# Mutations at the interface between a nanobody and a Peribacillus DUF2624 protein

A tyrosine near the N-terminus of the target, a DUF2624 domain-containing protein from Peribacillus, marks a helical site of aromatic and aliphatic side chains mixed with polar and charged ones. The binder is a nanobody (VHH), and both chains are numbered sequentially, without an antibody numbering scheme. All structures and binding effects here are model predictions, and none comes from experiment.

Target sequence, possibly one domain of the protein: MKFYEMMVNQKINNIKRDELLKIGRQYGVILSPEHAEKIASILNGKNINIFDPQQRQQVIQNIAAIAGKKTALQIESIFNKLT

Starting nanobody: AVQLQASGGGFVQPGGSLRLSCAASGFISSRYALGWFRQAPGKEREFVSAIGLAFGDKYYADSVKGRFTISRDNSKNTVYLQMNSLRAEDTATYYCARLRLYDDGTNKVSLEPDVWGQGTQVTVSS

Co-folded model of the target and the binder:
């Protein structure tokens, strides 16, 4: 359980645009390349723990500000499936 | 309870190809991987390949790397193993498995099977 959480957080915190597009498709979420780039820059290098509800919600709010509420809800659905 | 059904085995000449399928019934959390092991007569069951369900990360034994490709249908609970350039040494019963991911003490991902499917025979012979 702790190893799984570390592995998920490590992927999220090192995510790049193209990998985010691929993971989105895996979860049925189609992101524009522009939105994927912006989201990856929010996530990369930030030491985010998506298993912490407050950190997860802050990330979703930041995504909404940059890429819109629809995109943020789609990313939130992915995070919910991971947690 | 999850049940795994492997299929696609057969008889093939060296250099040939086969595609194995593993269909899972029931829910499988993103915490797991699905993958393949094989067992030749008189040998221990050995890891072949796996795909993580969270992000689609792929894992291969050194002996099959470059020849076998694991994939998953995103819309189905099905994992495939495309086996190319088959050799006599690939002859074995192939088992689909659900695997837990864990740290083996070196901060590397390791895989531990906890559910097994029925085997499917692959025979590579002239």
């Amino acid at each position: 359980m702790k190893f799984y959480e570390m592995m998920v957080n490590q992927k999220i915190n090192n995510i790049k645009r193209d990998e985010l597009l691929k993971i989105g498709r895996q979860y049925g979420v189609i992101l524009s390349p522009e939105h994927a780039e912006k989201i990856a820059s929010i996530l990369n290098g930030k030491n985010i723990n998506i298993f912490d509800p407050q950190q997860r919600q802050q990330v979703i709010q930041n995504i909404a500000a940059i890429a819109g509420k629809k995109t943020a809800l789609q990313i939130e659905s992915i995070f919910n499936k991971l947690t | 309870a999850v049940q795994l059904q492997a299929s696609g085995g057969g008889f093939v000449q060296p250099g040939g190809s086969l595609r194995l399928s593993c269909a899972a019934s029931g829910f499988i959390s993103s915490r797991y991987a699905l993958g393949w092991f094989r067992q030749a007569p008189g040998k221990e069951r050995e890891f072949v390949s796996a795909i993580g369900l969270a992000f689609g990360d792929k894992y291969y034994a050194d002996s099959v790397k470059g020849r076998f490709t694991i994939s998953r249908d995103n819309s189905k609970n099905t994992v495939y193993l495309q086996m190319n350039s088959l050799r006599a040494e690939d002859t074995a019963t192939y088992y689909c498995a659900r695997l837990r991911l864990y740290d083996d003490g070196t901060n590397k991902v390791s895989l531990e099977p906890d559910v097994w499917g029925q085997g499917t025979q692959v025979t590579v012979s002239s």

In the starting complex, binder Phe55 in CDR2 lies against target Val8, Lys11, Ile23 and Leu82. The neighbouring backbone hydrogen-bonds to target Gln26 and Tyr27, and binder Asp57 forms a salt bridge with target Lys11 while sitting near the like-charged Glu19. CDR1 meets target Tyr4 and Lys81, CDR3 covers Phe3 and Met7, and the binder's framework residue Asn74 touches Gln26. Each design is made from, and compared with, the best one so far, called the parent.

## 1. R31Y

The CDR1 mutation R31Y ranks far worse than the parent. Binder Arg31 rests against target Tyr4, whereas the tyrosine variant cannot be placed on the target with confidence. A rigid ring may fit poorly where a flexible chain can adapt.

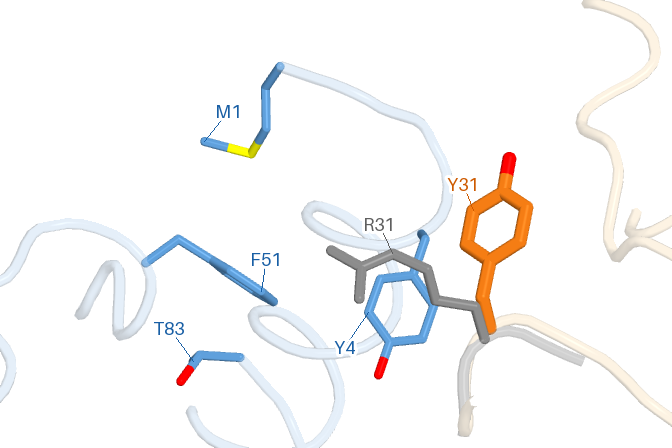
R31Y, with the old side chain in gray, the new one in orange, and target Met1, Tyr4, Phe51 and Thr83 in blue. Dashes in these pictures mark polar contacts in a single prediction; the text follows the consensus of the predictions, so the two can differ.

## 2. S30N and V109P

Together, S30N in CDR1 and V109P in CDR3 leave the ranking about level, and the parent stays. Binder Ser30 hydrogen-bonds to target Tyr4 and the Lys81 backbone, while Asn30 bonds to Tyr27 instead. Binder Pro109 keeps the valine's contact with target Phe3, which binder Leu101 now also reaches. The design appears to trade contacts for others of similar worth.

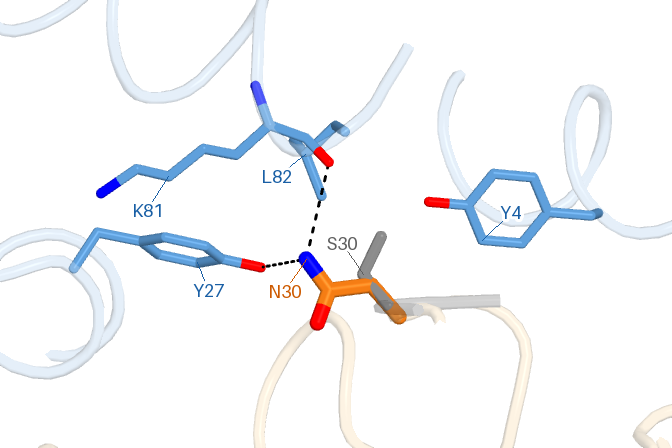
S30N beside target Tyr4, Tyr27, Lys81 and Leu82.

## 3. F55R

With F55R in CDR2, the nanobody is far less likely to bind, by the model. Binder Phe55 sits among target Val8, Lys11, Ile23 and Leu82, and no reliable complex emerges with arginine. The mutation probably sacrifices nonpolar packing while bringing a positive charge close to that lysine.

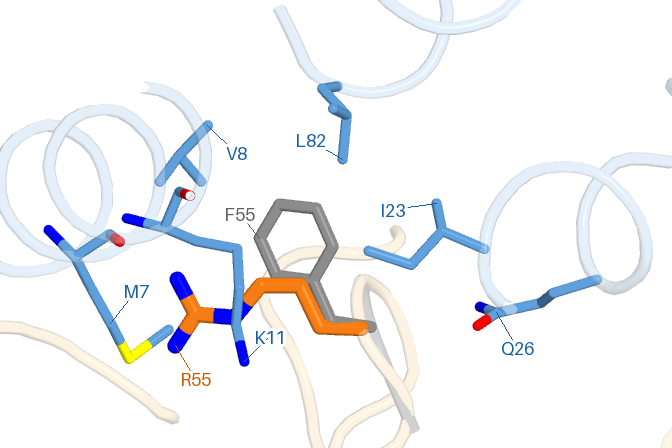
F55R laid onto the parent's pose, among target Met7, Val8, Lys11, Ile23, Gln26 and Leu82.

## 4. A54V

A54V, also in CDR2, is greatly inferior by the score. The backbone of binder Ala54 hydrogen-bonds to target Gln26 and Tyr27, but the valine design has no well-defined placement. Where the main chain approaches the target so closely, a branched side chain may be hard to accommodate.

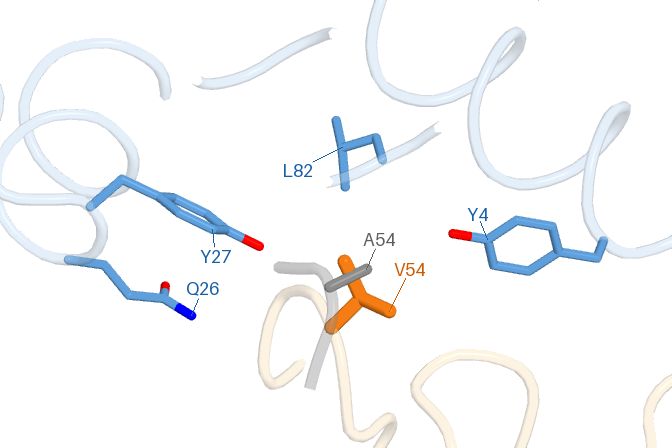
A54V with target Tyr4, Gln26, Tyr27 and Leu82.

## 5. S30P

S30P in CDR1 ranks better, and this design becomes the parent. The serine's hydrogen bonds to target Tyr4 and Lys81 disappear, and binder Pro30 only grazes those residues, so the contacts do not explain the gain. Proline restricts the backbone and may hold the loop in a suitable shape, which could be worth more than hydrogen bonds that must compete with water.

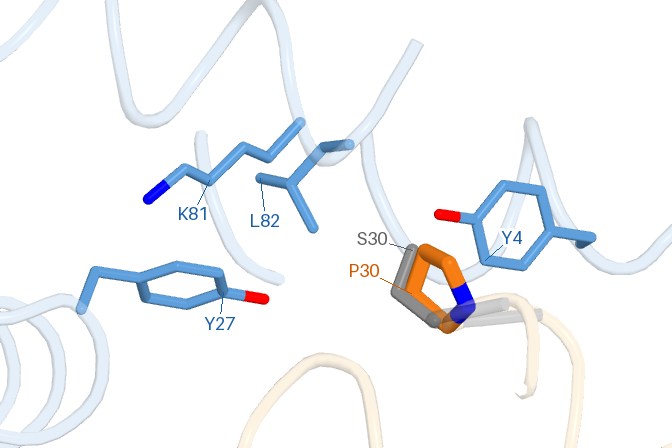
S30P near target Tyr4, Tyr27, Lys81 and Leu82.

## 6. P30D

Mutating the same position again, P30D makes binding much less likely, by the model. The light contact of binder Pro30 with target Tyr4 and Lys81 gives way to an uncertain complex. Serine and asparagine both allow a defined interface, so the negative charge is a likelier cause than the loss of proline alone, despite the nearby target lysine.

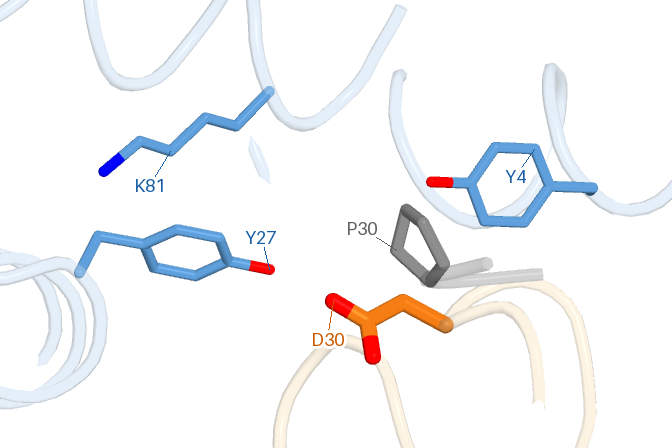
P30D alongside target Tyr4, Tyr27 and Lys81.

## 7. L53H and D103W

The design carrying L53H in CDR2 and D103W in CDR3 is inferior by the score. Binder His53 keeps the backbone hydrogen bond to target Gln26, and Trp103 lies against target Phe3 as the aspartate does. Elsewhere, binder Pro30 settles onto target Tyr4, but binder Leu101 loses target Met7. That lost nonpolar contact may account for the decline, although neither mutation can be singled out.

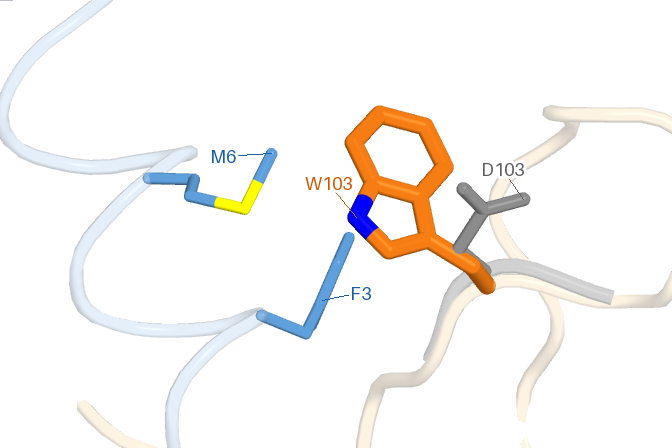
D103W with target Phe3 and Met6.

## 8. R31Y and F55Q

Combining R31Y in CDR1 with F55Q in CDR2 gives a design that ranks much worse. In the parent, Arg31 meets target Tyr4 and Phe55 fills the patch around target Val8 and Ile23, while the variant yields no trustworthy arrangement. Because R31Y is already very damaging alone, this design says little about glutamine at position 55.

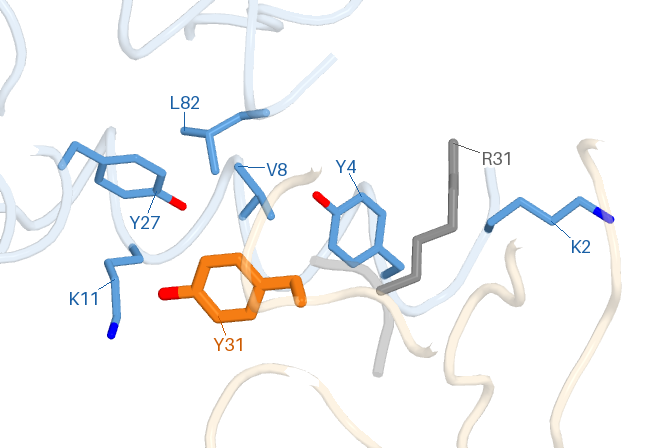
R31Y with target Lys2, Tyr4, Val8, Lys11, Tyr27 and Leu82.

## 9. R31T

By the score, R31T in CDR1 is far inferior to the parent. Binder Thr31 still contacts target Tyr4, as arginine does, so the contacts leave the drop unexplained. One possibility is that threonine, which branches right next to the backbone, disturbs the loop's preferred conformation.

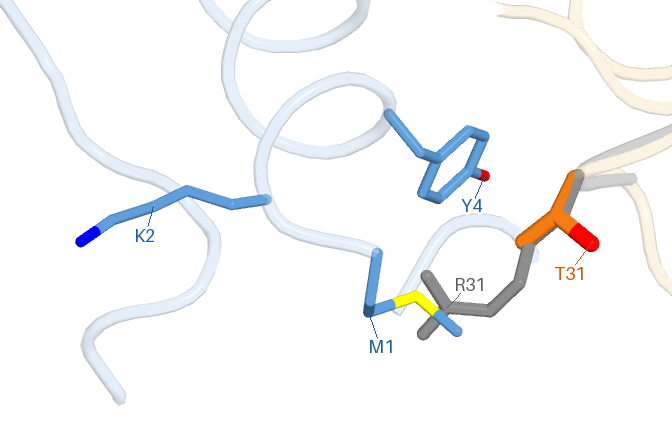
R31T next to target Met1, Lys2 and Tyr4.

## 10. A54P

The CDR2 mutation A54P ranks worse. Binder Pro54 retains the backbone hydrogen bond to target Gln26, loses the one to Tyr27, and touches Tyr4 and Met7 as the nanobody adopts a different pose. Proline has no amide hydrogen and constrains the main chain, so it plausibly suits this backbone-mediated contact less well than alanine.

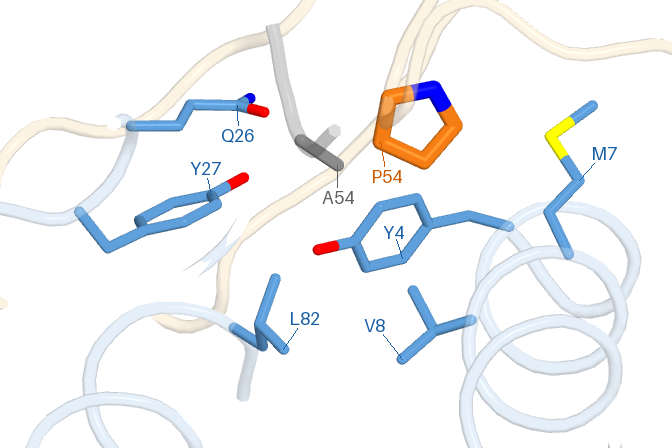
A54P among target Tyr4, Met7, Val8, Gln26, Tyr27 and Leu82.

## 11. F55D and D103L

F55D in CDR2 and D103L in CDR3 leave the nanobody much less likely to bind, by the model. The parent's Phe55 contacts target Val8, Lys11, Ile23 and Leu82, and its Asp103 contacts Phe3, but the variant has no dependable pose. Burying a carboxylate in a largely nonpolar patch is a probable cost, though the leucine's share is unknown.

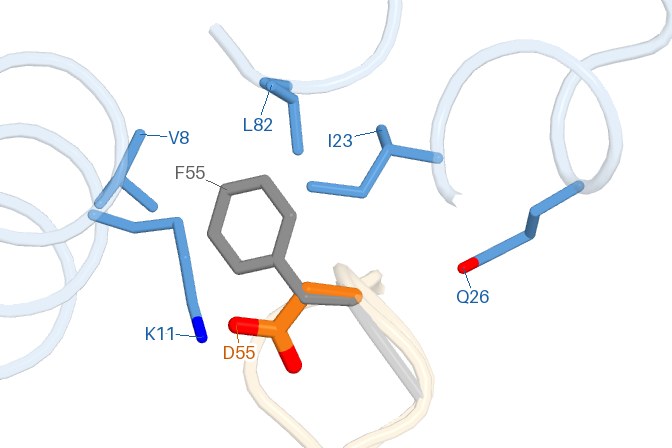
F55D superimposed on the parent's pose, with target Val8, Lys11, Ile23, Gln26 and Leu82.

## 12. P30L and F55I

With P30L in CDR1 and F55I in CDR2, the design ranks far worse. It gives up the proline beside target Tyr4 and the ring against target Val8, Lys11, Ile23 and Leu82, and its position on the target is unresolved. Both replacements are nonpolar, which suggests that hydrophobicity alone is insufficient at one or both positions.

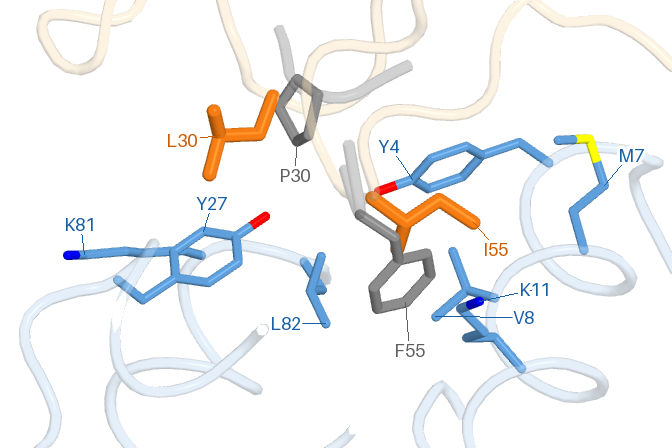
F55I and P30L with target Tyr4, Met7, Val8, Lys11, Tyr27, Lys81 and Leu82.

## 13. A54T

A54T in CDR2 proves greatly inferior by the score. Binder Thr54 keeps the backbone hydrogen bonds to target Gln26 and Tyr27 and adds contacts with Tyr4 and Met7, so no lost contact explains the result. Taken with valine and proline, it suggests that side chains larger than alanine strain this part of the interface, even when they touch more of the target.

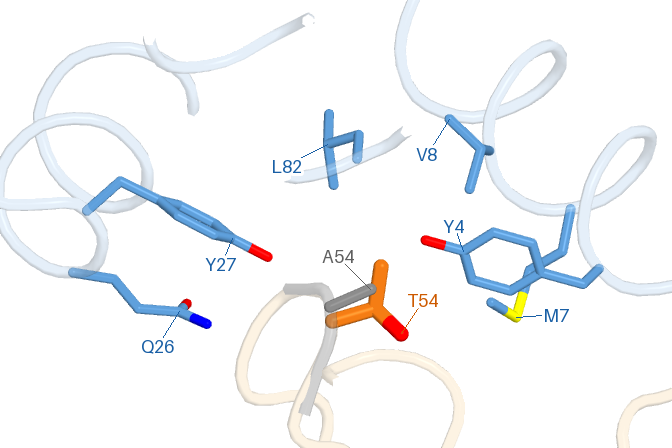
A54T surrounded by target Tyr4, Met7, Val8, Gln26, Tyr27 and Leu82.

## 14. G56N

G56N in CDR2 makes the nanobody more likely to bind, by the model, and joins S30P in the parent. Binder Gly56 scarcely reaches target Gln26, whereas Asn56 rests against it. The added amide side chain probably suits this polar neighbour and extends the interface around a residue that the CDR2 backbone already holds.

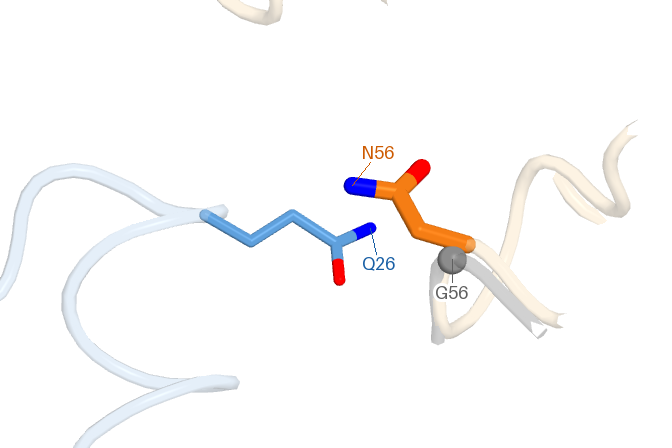
G56N beside target Gln26.

## 15. P30E and D103I

The pairing of P30E in CDR1 with D103I in CDR3 ranks much worse. In the parent, Pro30 brushes target Tyr4, Lys81 and Leu82, and Asp103 lies on target Phe3. The variant cannot be positioned reliably. This echoes P30D and is consistent with an acid being unfavorable at position 30, but the isoleucine may also contribute.

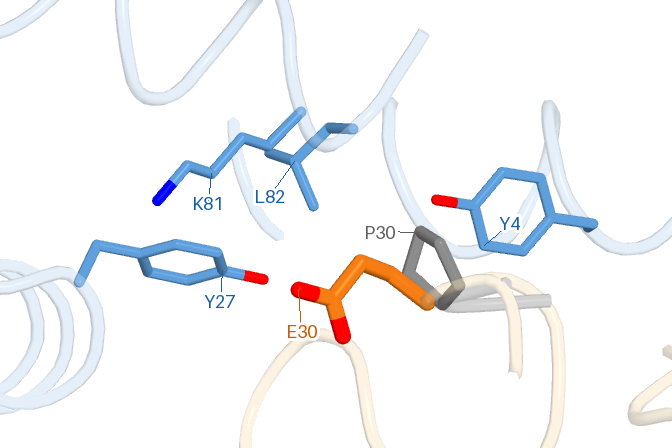
P30E near target Tyr4, Tyr27, Lys81 and Leu82.

## 16. Y102E and S110R

Two CDR3 mutations, Y102E and S110R, give a design that is superior by the score, and both are carried forward. Binder residue 102 only skims target Phe3 before and after, and residue 110 makes no lasting target contact in either form. Binder Asp57 is again close to target Glu19, as in the starting complex, a like-charge pairing that should not help. The contacts therefore do not explain the gain, which may arise from loop conformation or surface charge and cannot be assigned to either mutation.

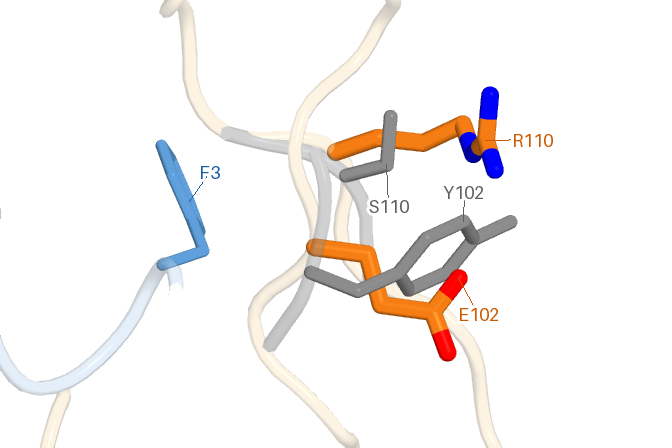
Y102E and S110R with target Phe3.

## 17. N56T and N107Y

By the model, binding is far less likely with N56T in CDR2 and N107Y in CDR3. Binder Thr56 still touches target Gln26, and Tyr107 touches target Met6, just as the asparagines do. Binder Asp57 is no longer near target Glu19, which should, if anything, relieve repulsion. The contacts offer no clear cause, though branching at position 56 or bulk at 107 could be responsible.

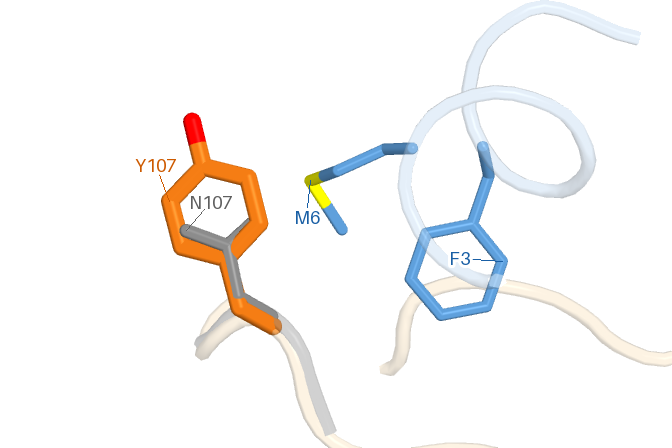
N107Y alongside target Phe3 and Met6.

## 18. R31S

R31S in CDR1 ranks about the same as the parent, which is retained. Binder Ser31 contacts target Tyr4 as arginine does, so neither length nor positive charge seems essential here. Tyrosine and threonine, tried on earlier parents, may instead fare badly because of their shapes, one a bulky ring and the other branched near the backbone.

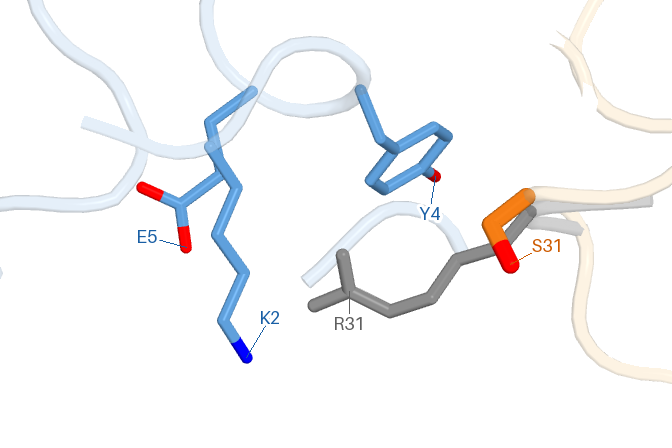
R31S next to target Lys2, Tyr4 and Glu5.

## The final design and what the target favors

The best design overall is design 16, which carries S30P, G56N, Y102E and S110R. It ranks far better than the starting nanobody, and its interface is predicted with confidence.

Final sequence: AVQLQASGGGFVQPGGSLRLSCAASGFISPRYALGWFRQAPGKEREFVSAIGLAFNDKYYADSVKGRFTISRDNSKNTVYLQMNSLRAEDTATYYCARLRLEDDGTNKVRLEPDVWGQGTQVTVSS

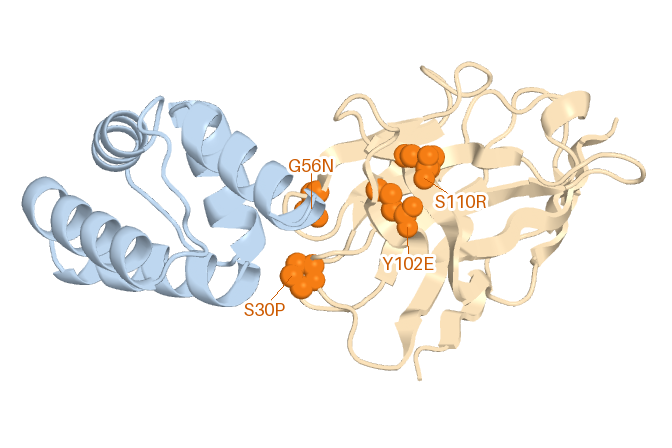
The whole final complex, with the target in pale blue, the binder in pale orange, and the side chains that differ from the start as orange spheres.

The predictions favor an interface built around CDR2. Binder Phe55 supplies an aromatic ring for target Val8, Lys11, Ile23 and Leu82, while the backbone of Leu53 and a small Ala54 hydrogen-bonds to the target's Gln26 and Tyr27. Asparagine is preferred to glycine at binder position 56, where it joins framework Asn74 against target Gln26. Binder Asp57 pairs with target Lys11, although no mutation tests that salt bridge.

In CDR1, the predictions favor proline at position 30 and accept arginine or serine at 31, against target Tyr4. In CDR3, binder Leu101, Asp103, Asn107 and Val109 cover target Phe3, Met6 and Met7, and Glu102 and Arg110 are favored as a pair despite making little direct contact.

The clearest binder choices to avoid are arginine at 55, valine, threonine or proline at 54, aspartate at 30, and tyrosine or threonine at 31. Other replacements of Phe55, leucine or glutamate at 30, histidine at 53, nonpolar residues at 103, threonine at 56 and tyrosine at 107 appear only in lower-ranking double mutants, so the case against each is weaker. Overall, the predictions appear to reward side chains that fit the shape of the loops more than those that simply add contacts.